Redesigning a minibinder against a CdiI immunity protein

The target, a CdiI immunity protein domain-containing protein from Actinomycetes: MTAMDPLVPALAGLVVDAVWFFESCDDDEVDPDSAVKMMEGVGGELLRLPLDQRDRLLQVLTDLAEAEQDPGRREFLDSFPFAFGLVEEQED

The starting binder, 65 residues long: MSKKERKLLKRLNKFLEEKEKELEEIMEKYKNSGPPYKELFKVAIKAYFRLYEFMEELEEELEKQ

The predicted pose of the binder on its target:
Amino acid sequence: MTAMDPLVPALAGLVVDAVWFFESCDDDEVDPDSAVKMMEGVGGELLRLPLDQRDRLLQVLTDLAEAEQDPGRREFLDSFPFAFGLVEEQED
Amino acid sequence: MSKKERKLLKRLNKFLEEKEKELEEIMEKYKNSGPPYKELFKVAIKAYFRLYEFMEELEEELEKQ
């Protein structure tokens, strides 16, 4: 049941929180070009994950979205795998 | 304009303090064996390093006003 500790939920939460910080900012607060560069940087690193870690991350993101009480953040979590190419990595 | 940026800087600083503490707790827990998901761990660290760099840029801009 807990052969693997809760490391993946913790790390996934930290990555999501970083991205969500920018998503929740007003355009006046964060220069849009800076926000895009941040998102592209995180996305690029996520696409380089080994597939086993990507699969675990996807499972955890589903769980996090289901438990999330804030509707805006839940919608963000639901879309996160597609937005960052974690589902069907190169599917155009 | 700069008033919103100062408010953002304060929020970002507090946010980063809390998240760095969380990362440090994970690093301490796994310091002897290394985390089994080290690539995901690096993604998290790099994400927060990018936020920290953004905070430094914001601080520099506010000093110029």

The site is mostly helical. It offers a hydrophobic stretch running from target Leu7 and Val8 through Leu11, Leu14 and Val15 to Phe21 and Phe22, bordered by the acidic Asp17, Asp28, Glu29 and Glu45. The binder lays two helices along it.

Every structure and outcome here is computed, and none has been confirmed by experiment. Each candidate makes one or two changes to the parent, the best binder so far, and these carry forward only if the candidate becomes the new parent.

1. Do Leu8 to Phe and Glu39 to Asp leave predicted binding better or worse than the parent's? Prediction: neither; it looks about equal. On the first helix, Phe8 keeps the leucine's contacts with target Phe21 and Glu29 and also reaches Cys25 and Val30. On the second, the shorter Asp39 still hydrogen-bonds to target Gln53. Touching more of the target does not automatically improve a design.

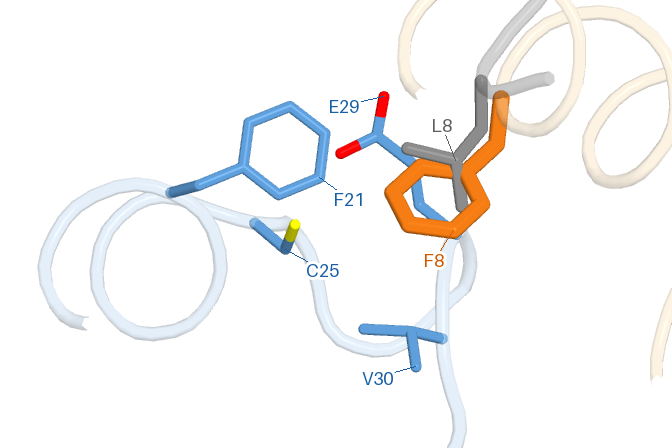
Binder Leu8 to Phe beside target Phe21, Cys25, Glu29 and Val30, with the old side chain gray, the new one orange and target residues blue. These views use one predicted model apiece and draw its polar contacts as dashes; the text goes by what most predictions agree on, which may be fewer bonds.

2. Do Tyr30 to Leu and Val43 to Asp strengthen or weaken the modelled complex? Prediction: they weaken it greatly, and the binder can no longer be placed reliably. In the parent, Tyr30 rests on target Leu7, while Val43 sits among target Val15, Leu46, Leu49 and Glu45. A carboxylate in that greasy spot, beside another acid, is a likely cause, though losing the tyrosine may also matter.

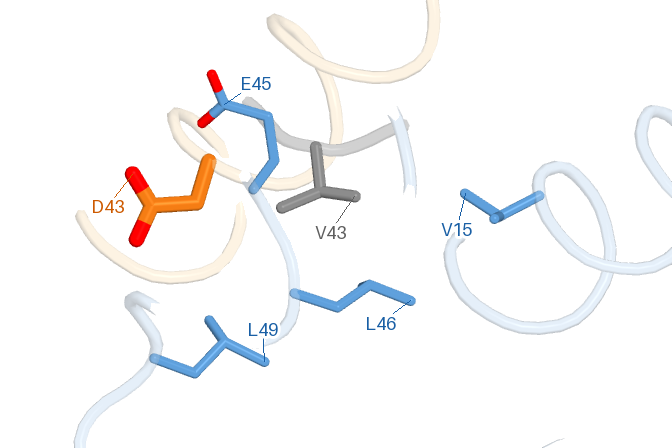
Binder Val43 to Asp, with target Val15, Glu45, Leu46 and Leu49.

3. Is Leu40 to Ser expected to make this a better binder? Prediction: no, a far worse one, with no dependable position on the target. The parent's Leu40 reaches from the second helix to target Leu11 and Leu49. Small, polar serine probably leaves that hydrophobic surface poorly covered.

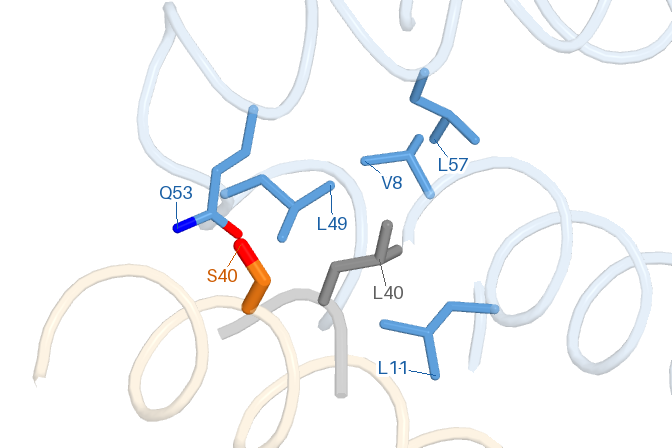
Binder Leu40 to Ser, laid onto the parent's pose, with target Val8, Leu11, Leu49, Gln53 and Leu57.

4. Is predicted binding better or worse after Tyr37 to Phe? Prediction: neither; it is about level. Without its hydroxyl, the ring loses target Met4 but still lies against Val8, Gln53 and Arg56. The hydroxyl appears dispensable here.

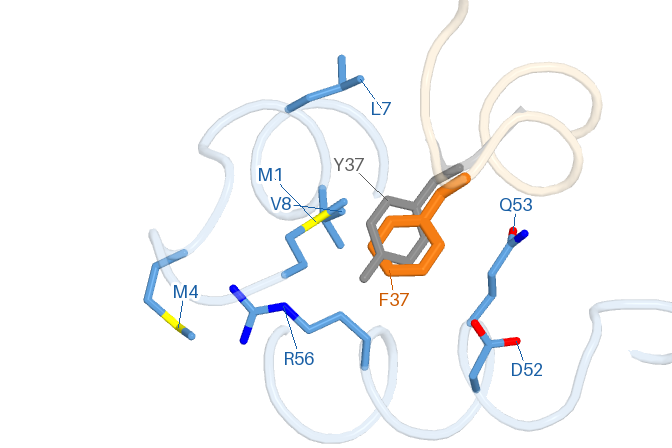
Binder Tyr37 to Phe among target residues including Met4, Val8, Gln53 and Arg56.

5. Do Lys4 to Tyr and Pro36 to Thr strengthen or weaken the computed complex? Prediction: they do neither. Tyr4 gives up the lysine's salt bridge to target Asp28 and only grazes that residue. Thr36 trades the proline's contact with target Leu7 for a hydrogen bond to target Asp5. The two effects may be small, or they may cancel.

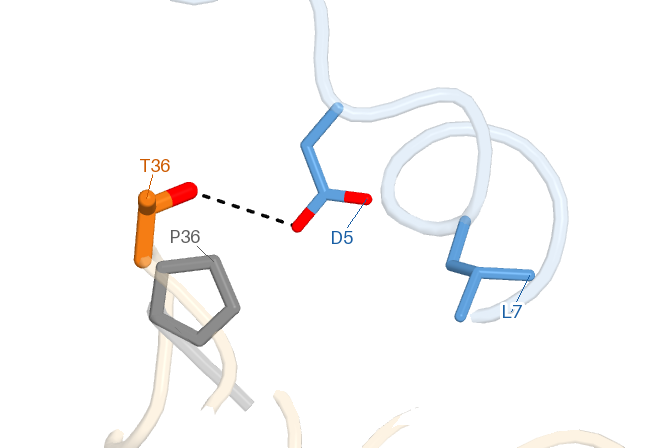
Binder Pro36 to Thr, with target Asp5 and Leu7.

6. Should we expect a better binder from Lys46 to Arg? Prediction: no, it is much the same. Either side chain lies against target Glu45 and forms a salt bridge with it, so one long, positive residue seems to stand in for the other.

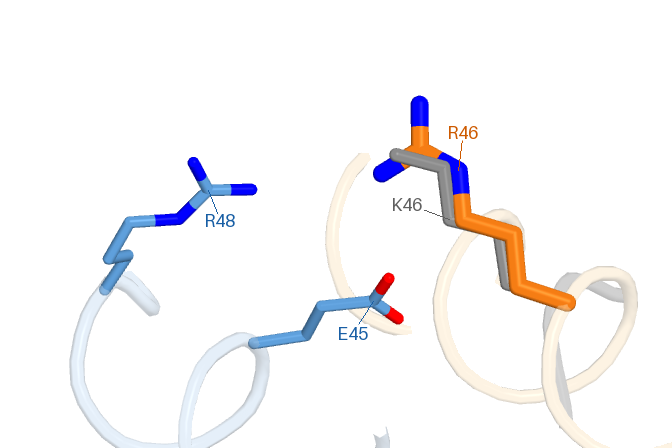
Binder Lys46 to Arg, with target Glu45 and Arg48.

7. Do Pro36 to Phe and Tyr37 to Phe leave modelled binding better or worse? Prediction: better. Near the start of the second helix, Pro36 touches target Leu7, whereas Phe36 takes over the tyrosine's partners, target Val8, Gln53 and Arg56, and adds Leu57. Phe37 shifts onto target Leu11, and binder Glu39 loses its hydrogen bond to target Gln53. Since Tyr37 to Phe alone is neutral, the gain probably depends on the new ring at 36 covering hydrophobic surface, perhaps helped by its neighbor. This candidate becomes the parent.

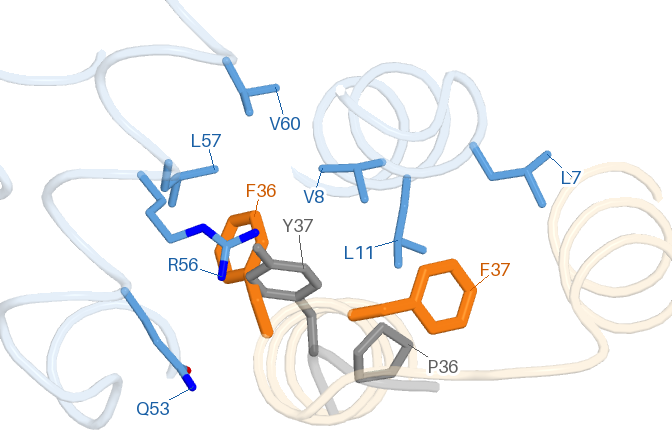
Binder Pro36 to Phe and Tyr37 to Phe, with target Leu7, Val8, Leu11, Gln53, Arg56, Leu57 and Val60.

8. Does Met27 to Tyr strengthen or weaken the predicted complex? Prediction: it does neither. This first-helix position makes no lasting contact with the target as either residue, so the ring presumably has little to offer the interface.

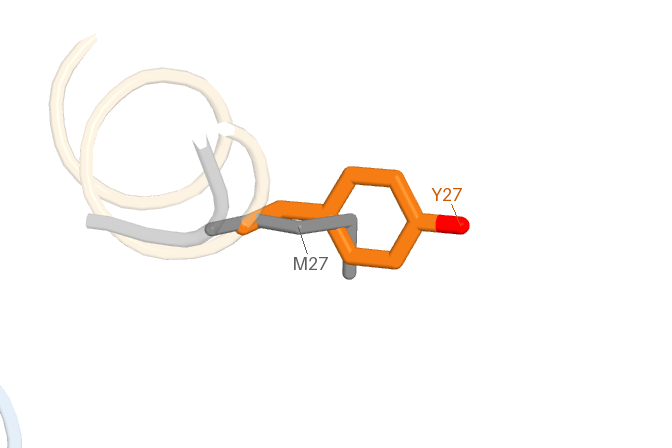
Binder Met27 to Tyr, with no target residue near enough to draw.

9. Are Leu8 to Val and Lys29 to Trp expected to make a better binder? Prediction: no, it is about the same. Val8 still meets target Phe21, while exchanging Val30 for Glu29. Trp29 leans on target Leu7 as the lysine does, and its bulk finds no new partner.

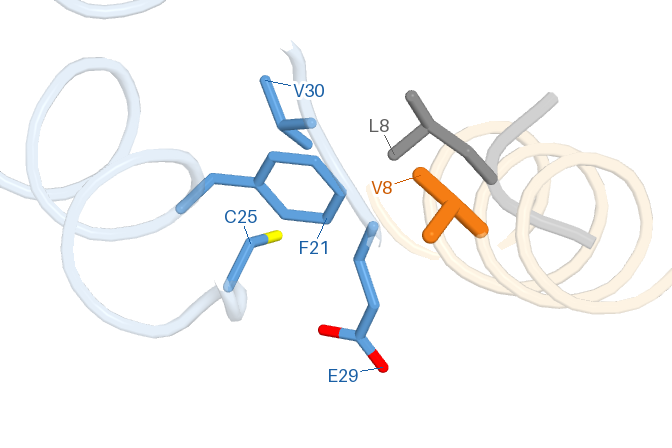
Binder Leu8 to Val, with target Phe21, Cys25, Glu29 and Val30.

10. With Lys29 to Ile and Ala47 to Asn, is predicted binding better or worse? Prediction: far worse. Each position keeps its partner, target Leu7 for 29 and target Val42 for 47, but binder Tyr48 loses its hydrogen bond to the backbone of target Leu14. A larger, polar asparagine may fit badly against the valine and disturb the adjacent tyrosine, although the isoleucine could share the blame.

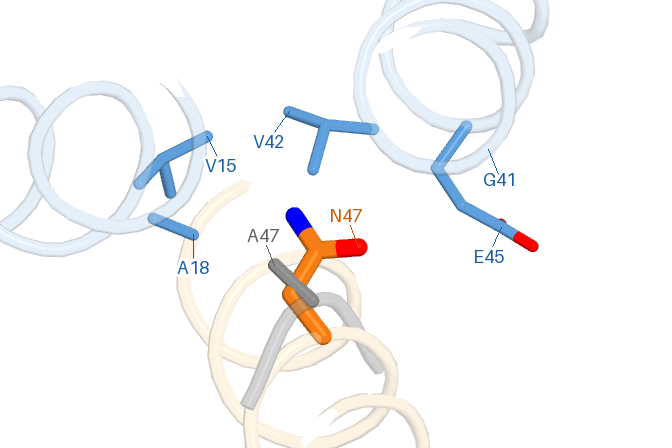
Binder Ala47 to Asn, with target Val15, Ala18, Gly41, Val42 and Glu45.

11. Do Met1 to Ser and Ala44 to Val strengthen or weaken the modelled complex? Prediction: they strengthen it. On the second helix, Ala44 touches only target Leu11, while Val44 also reaches Leu14 and Val15. Binder residue 1 has no stable contact before or after. Better filling of a hydrophobic hollow is thus the likelier explanation, though neither change is tried alone. Both pass into the new parent.

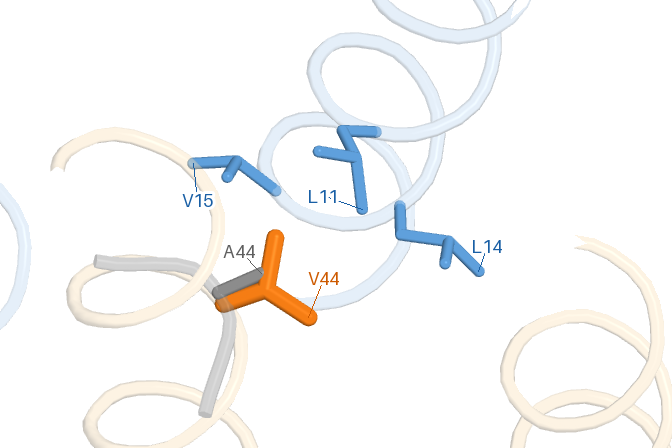
Binder Ala44 to Val, with target Leu11, Leu14 and Val15.

12. Is Val44 to Tyr expected to make this a better binder? Prediction: no, a worse one. Tyrosine meets the same target Leu11, Leu14 and Val15, but binder Ile26 and Phe41 lose target Leu11, and binder Tyr48 loses its hydrogen bond. The hollow seems to have room for valine, while a large ring pushes the neighbors away.

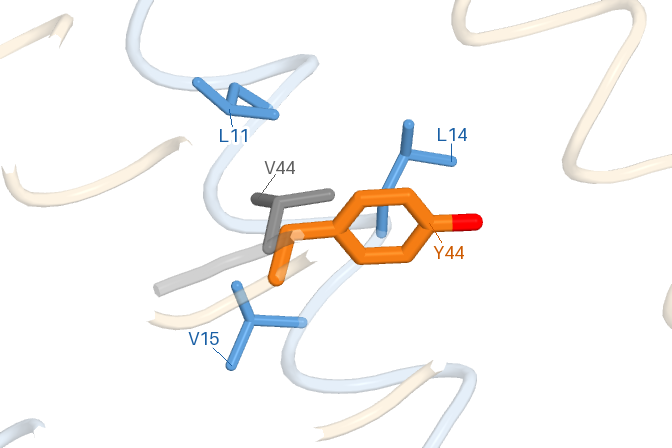
Binder Val44 to Tyr, with target Leu11, Leu14 and Val15.

13. Do Leu12 to Met and Phe54 to Leu leave computed binding better or worse? Prediction: worse. Met12 retains the contact with target Phe21. Leu54, far along the second helix, keeps target Phe22 but loses Val30. Either the shorter reach at 54 or the more flexible chain at 12 could be responsible.

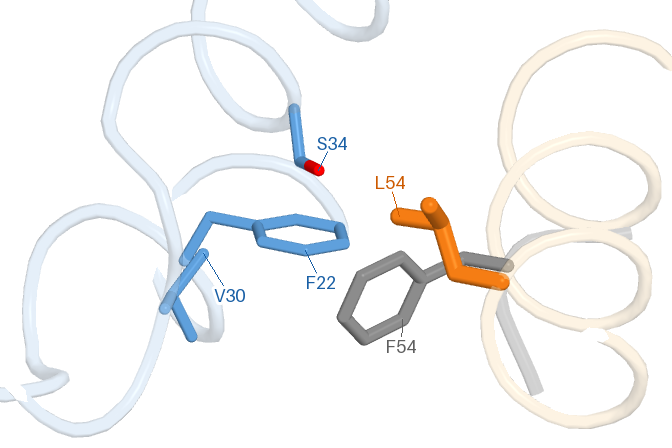
Binder Phe54 to Leu, with target Phe22, Val30 and Ser34.

14. Do Lys46 to Tyr and Phe54 to Arg strengthen or weaken the predicted complex? Prediction: they weaken it. Tyr46 spreads over target Gly41, Val42 and Glu45 but cannot form the lysine's salt bridge. Arg54 swaps target Val30 for Ser34 and brings a charge beside target Phe22. Both are plausible costs, and this pairing cannot separate them.

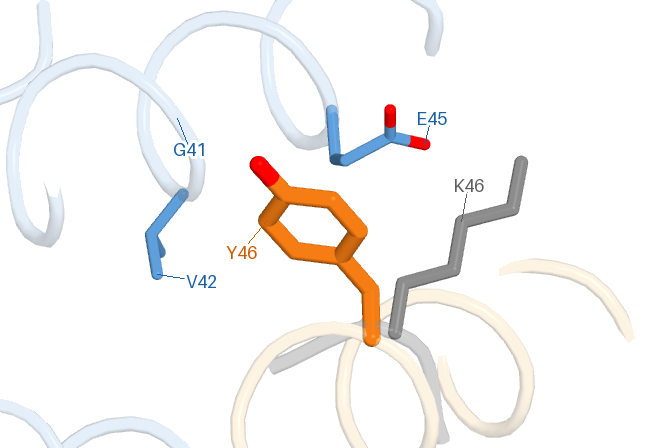
Binder Lys46 to Tyr, with target Gly41, Val42 and Glu45.

15. Should we expect a better binder from Leu12 to Tyr? Prediction: no, a far worse one. Both residues sit against target Phe21, so the contacts do not explain the drop. The space may simply be too tight for a rigid ring with a polar tip.

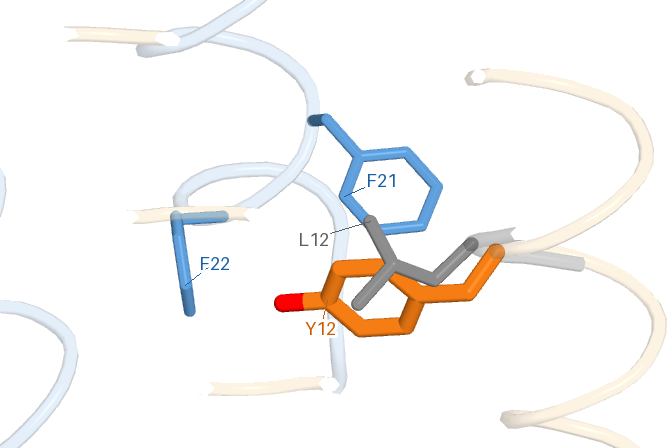
Binder Leu12 to Tyr, with target Phe21 and Phe22.

16. Does Lys29 to Met leave predicted binding better or worse than the parent's? Prediction: better. Both residues touch target Leu7, and methionine offers that leucine a flexible chain without a charge. Removing the charge may not be enough, since the candidates carrying Trp or Ile here, each with a second change, bring no gain. Elsewhere, binder Phe15 gains target Ala18 and binder Lys46 loses its salt bridge, so the effect may be more than local. This candidate becomes the parent.

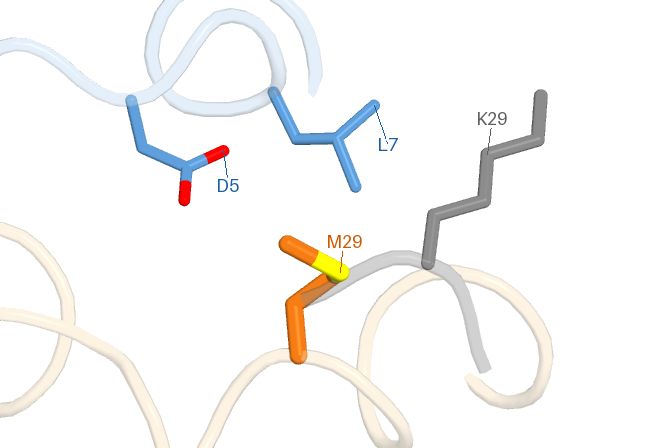
Binder Lys29 to Met, with the old binder laid onto the new pose beside target Asp5 and Leu7.

17. Does Ile26 to Val strengthen or weaken the modelled complex? Prediction: it weakens it greatly. From the first helix, Ile26 spans target Leu7, Ala10 and Leu11, whereas valine reaches only Leu11. The side chain is just one carbon smaller, but that reach appears important for covering this patch.

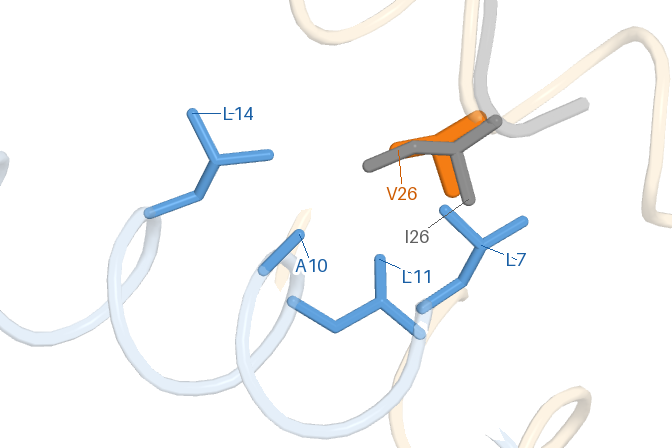
Binder Ile26 to Val, with target Leu7, Ala10, Leu11 and Leu14.

18. Are Leu8 to Ala and Pro35 to Ile expected to make a better binder? Prediction: no, a far worse one. Ala8 loses target Phe21 and only brushes Glu29 and Val30, while Ile35 loses the proline's faint contact with target Gln53. The candidates with Phe or Val at 8 keep target Phe21 and hold level, which suggests alanine is too small. Replacing the proline could also alter the start of the second helix.

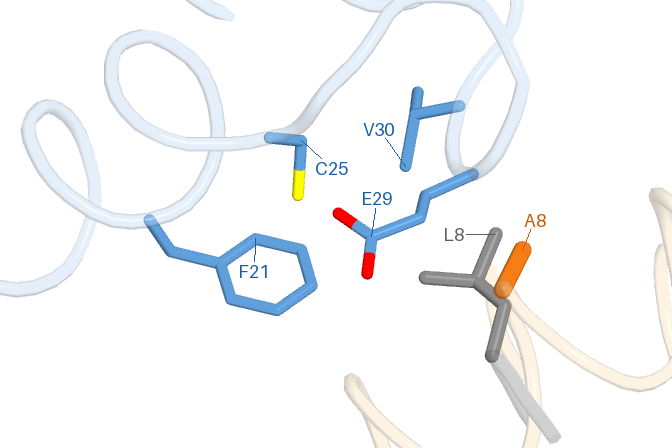
Binder Leu8 to Ala, with target Phe21, Cys25, Glu29 and Val30.

The best design is candidate 16, predicted to bind far better than the starting binder, with a confidently modelled interface. It carries Met1 to Ser, Lys29 to Met, Pro36 to Phe, Tyr37 to Phe and Ala44 to Val.

Its sequence: SSKKERKLLKRLNKFLEEKEKELEEIMEMYKNSGPFFKELFKVVIKAYFRLYEFMEELEEELEKQ

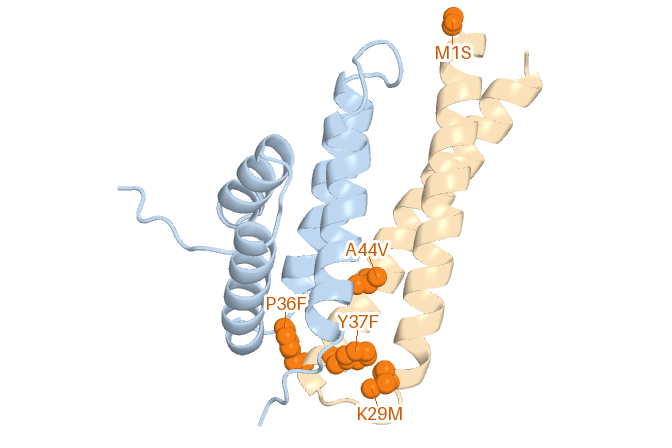
The whole final complex, with the target pale blue, the binder pale orange and side chains that differ from the start as orange spheres.

The predictions favor a continuous hydrophobic face whose side chains are sized to fit. Around target Leu7, Val8 and Leu11, that means binder Ile26, Met29, Leu40 and phenylalanines at 36 and 37. In the middle, they favor binder Val43, a medium-sized Val44 and probably a small Ala47, with Tyr48 hydrogen-bonded to the backbone of target Leu14. Around target Phe21 and Phe22, they favor binder Leu12, and probably Phe54 and a hydrophobic residue larger than alanine at 8. Positive charges sit at the border, where binder Lys4, Arg11, Lys19 and Arg50 pair with target Asp28, Glu29, Asp17 and Glu45, though no candidate isolates the worth of these bridges.

The predictions argue against polar or charged residues within the hydrophobic face, tyrosine at binder positions 12 or 44, and shortening side chains that already span their patch, such as binder Ile26.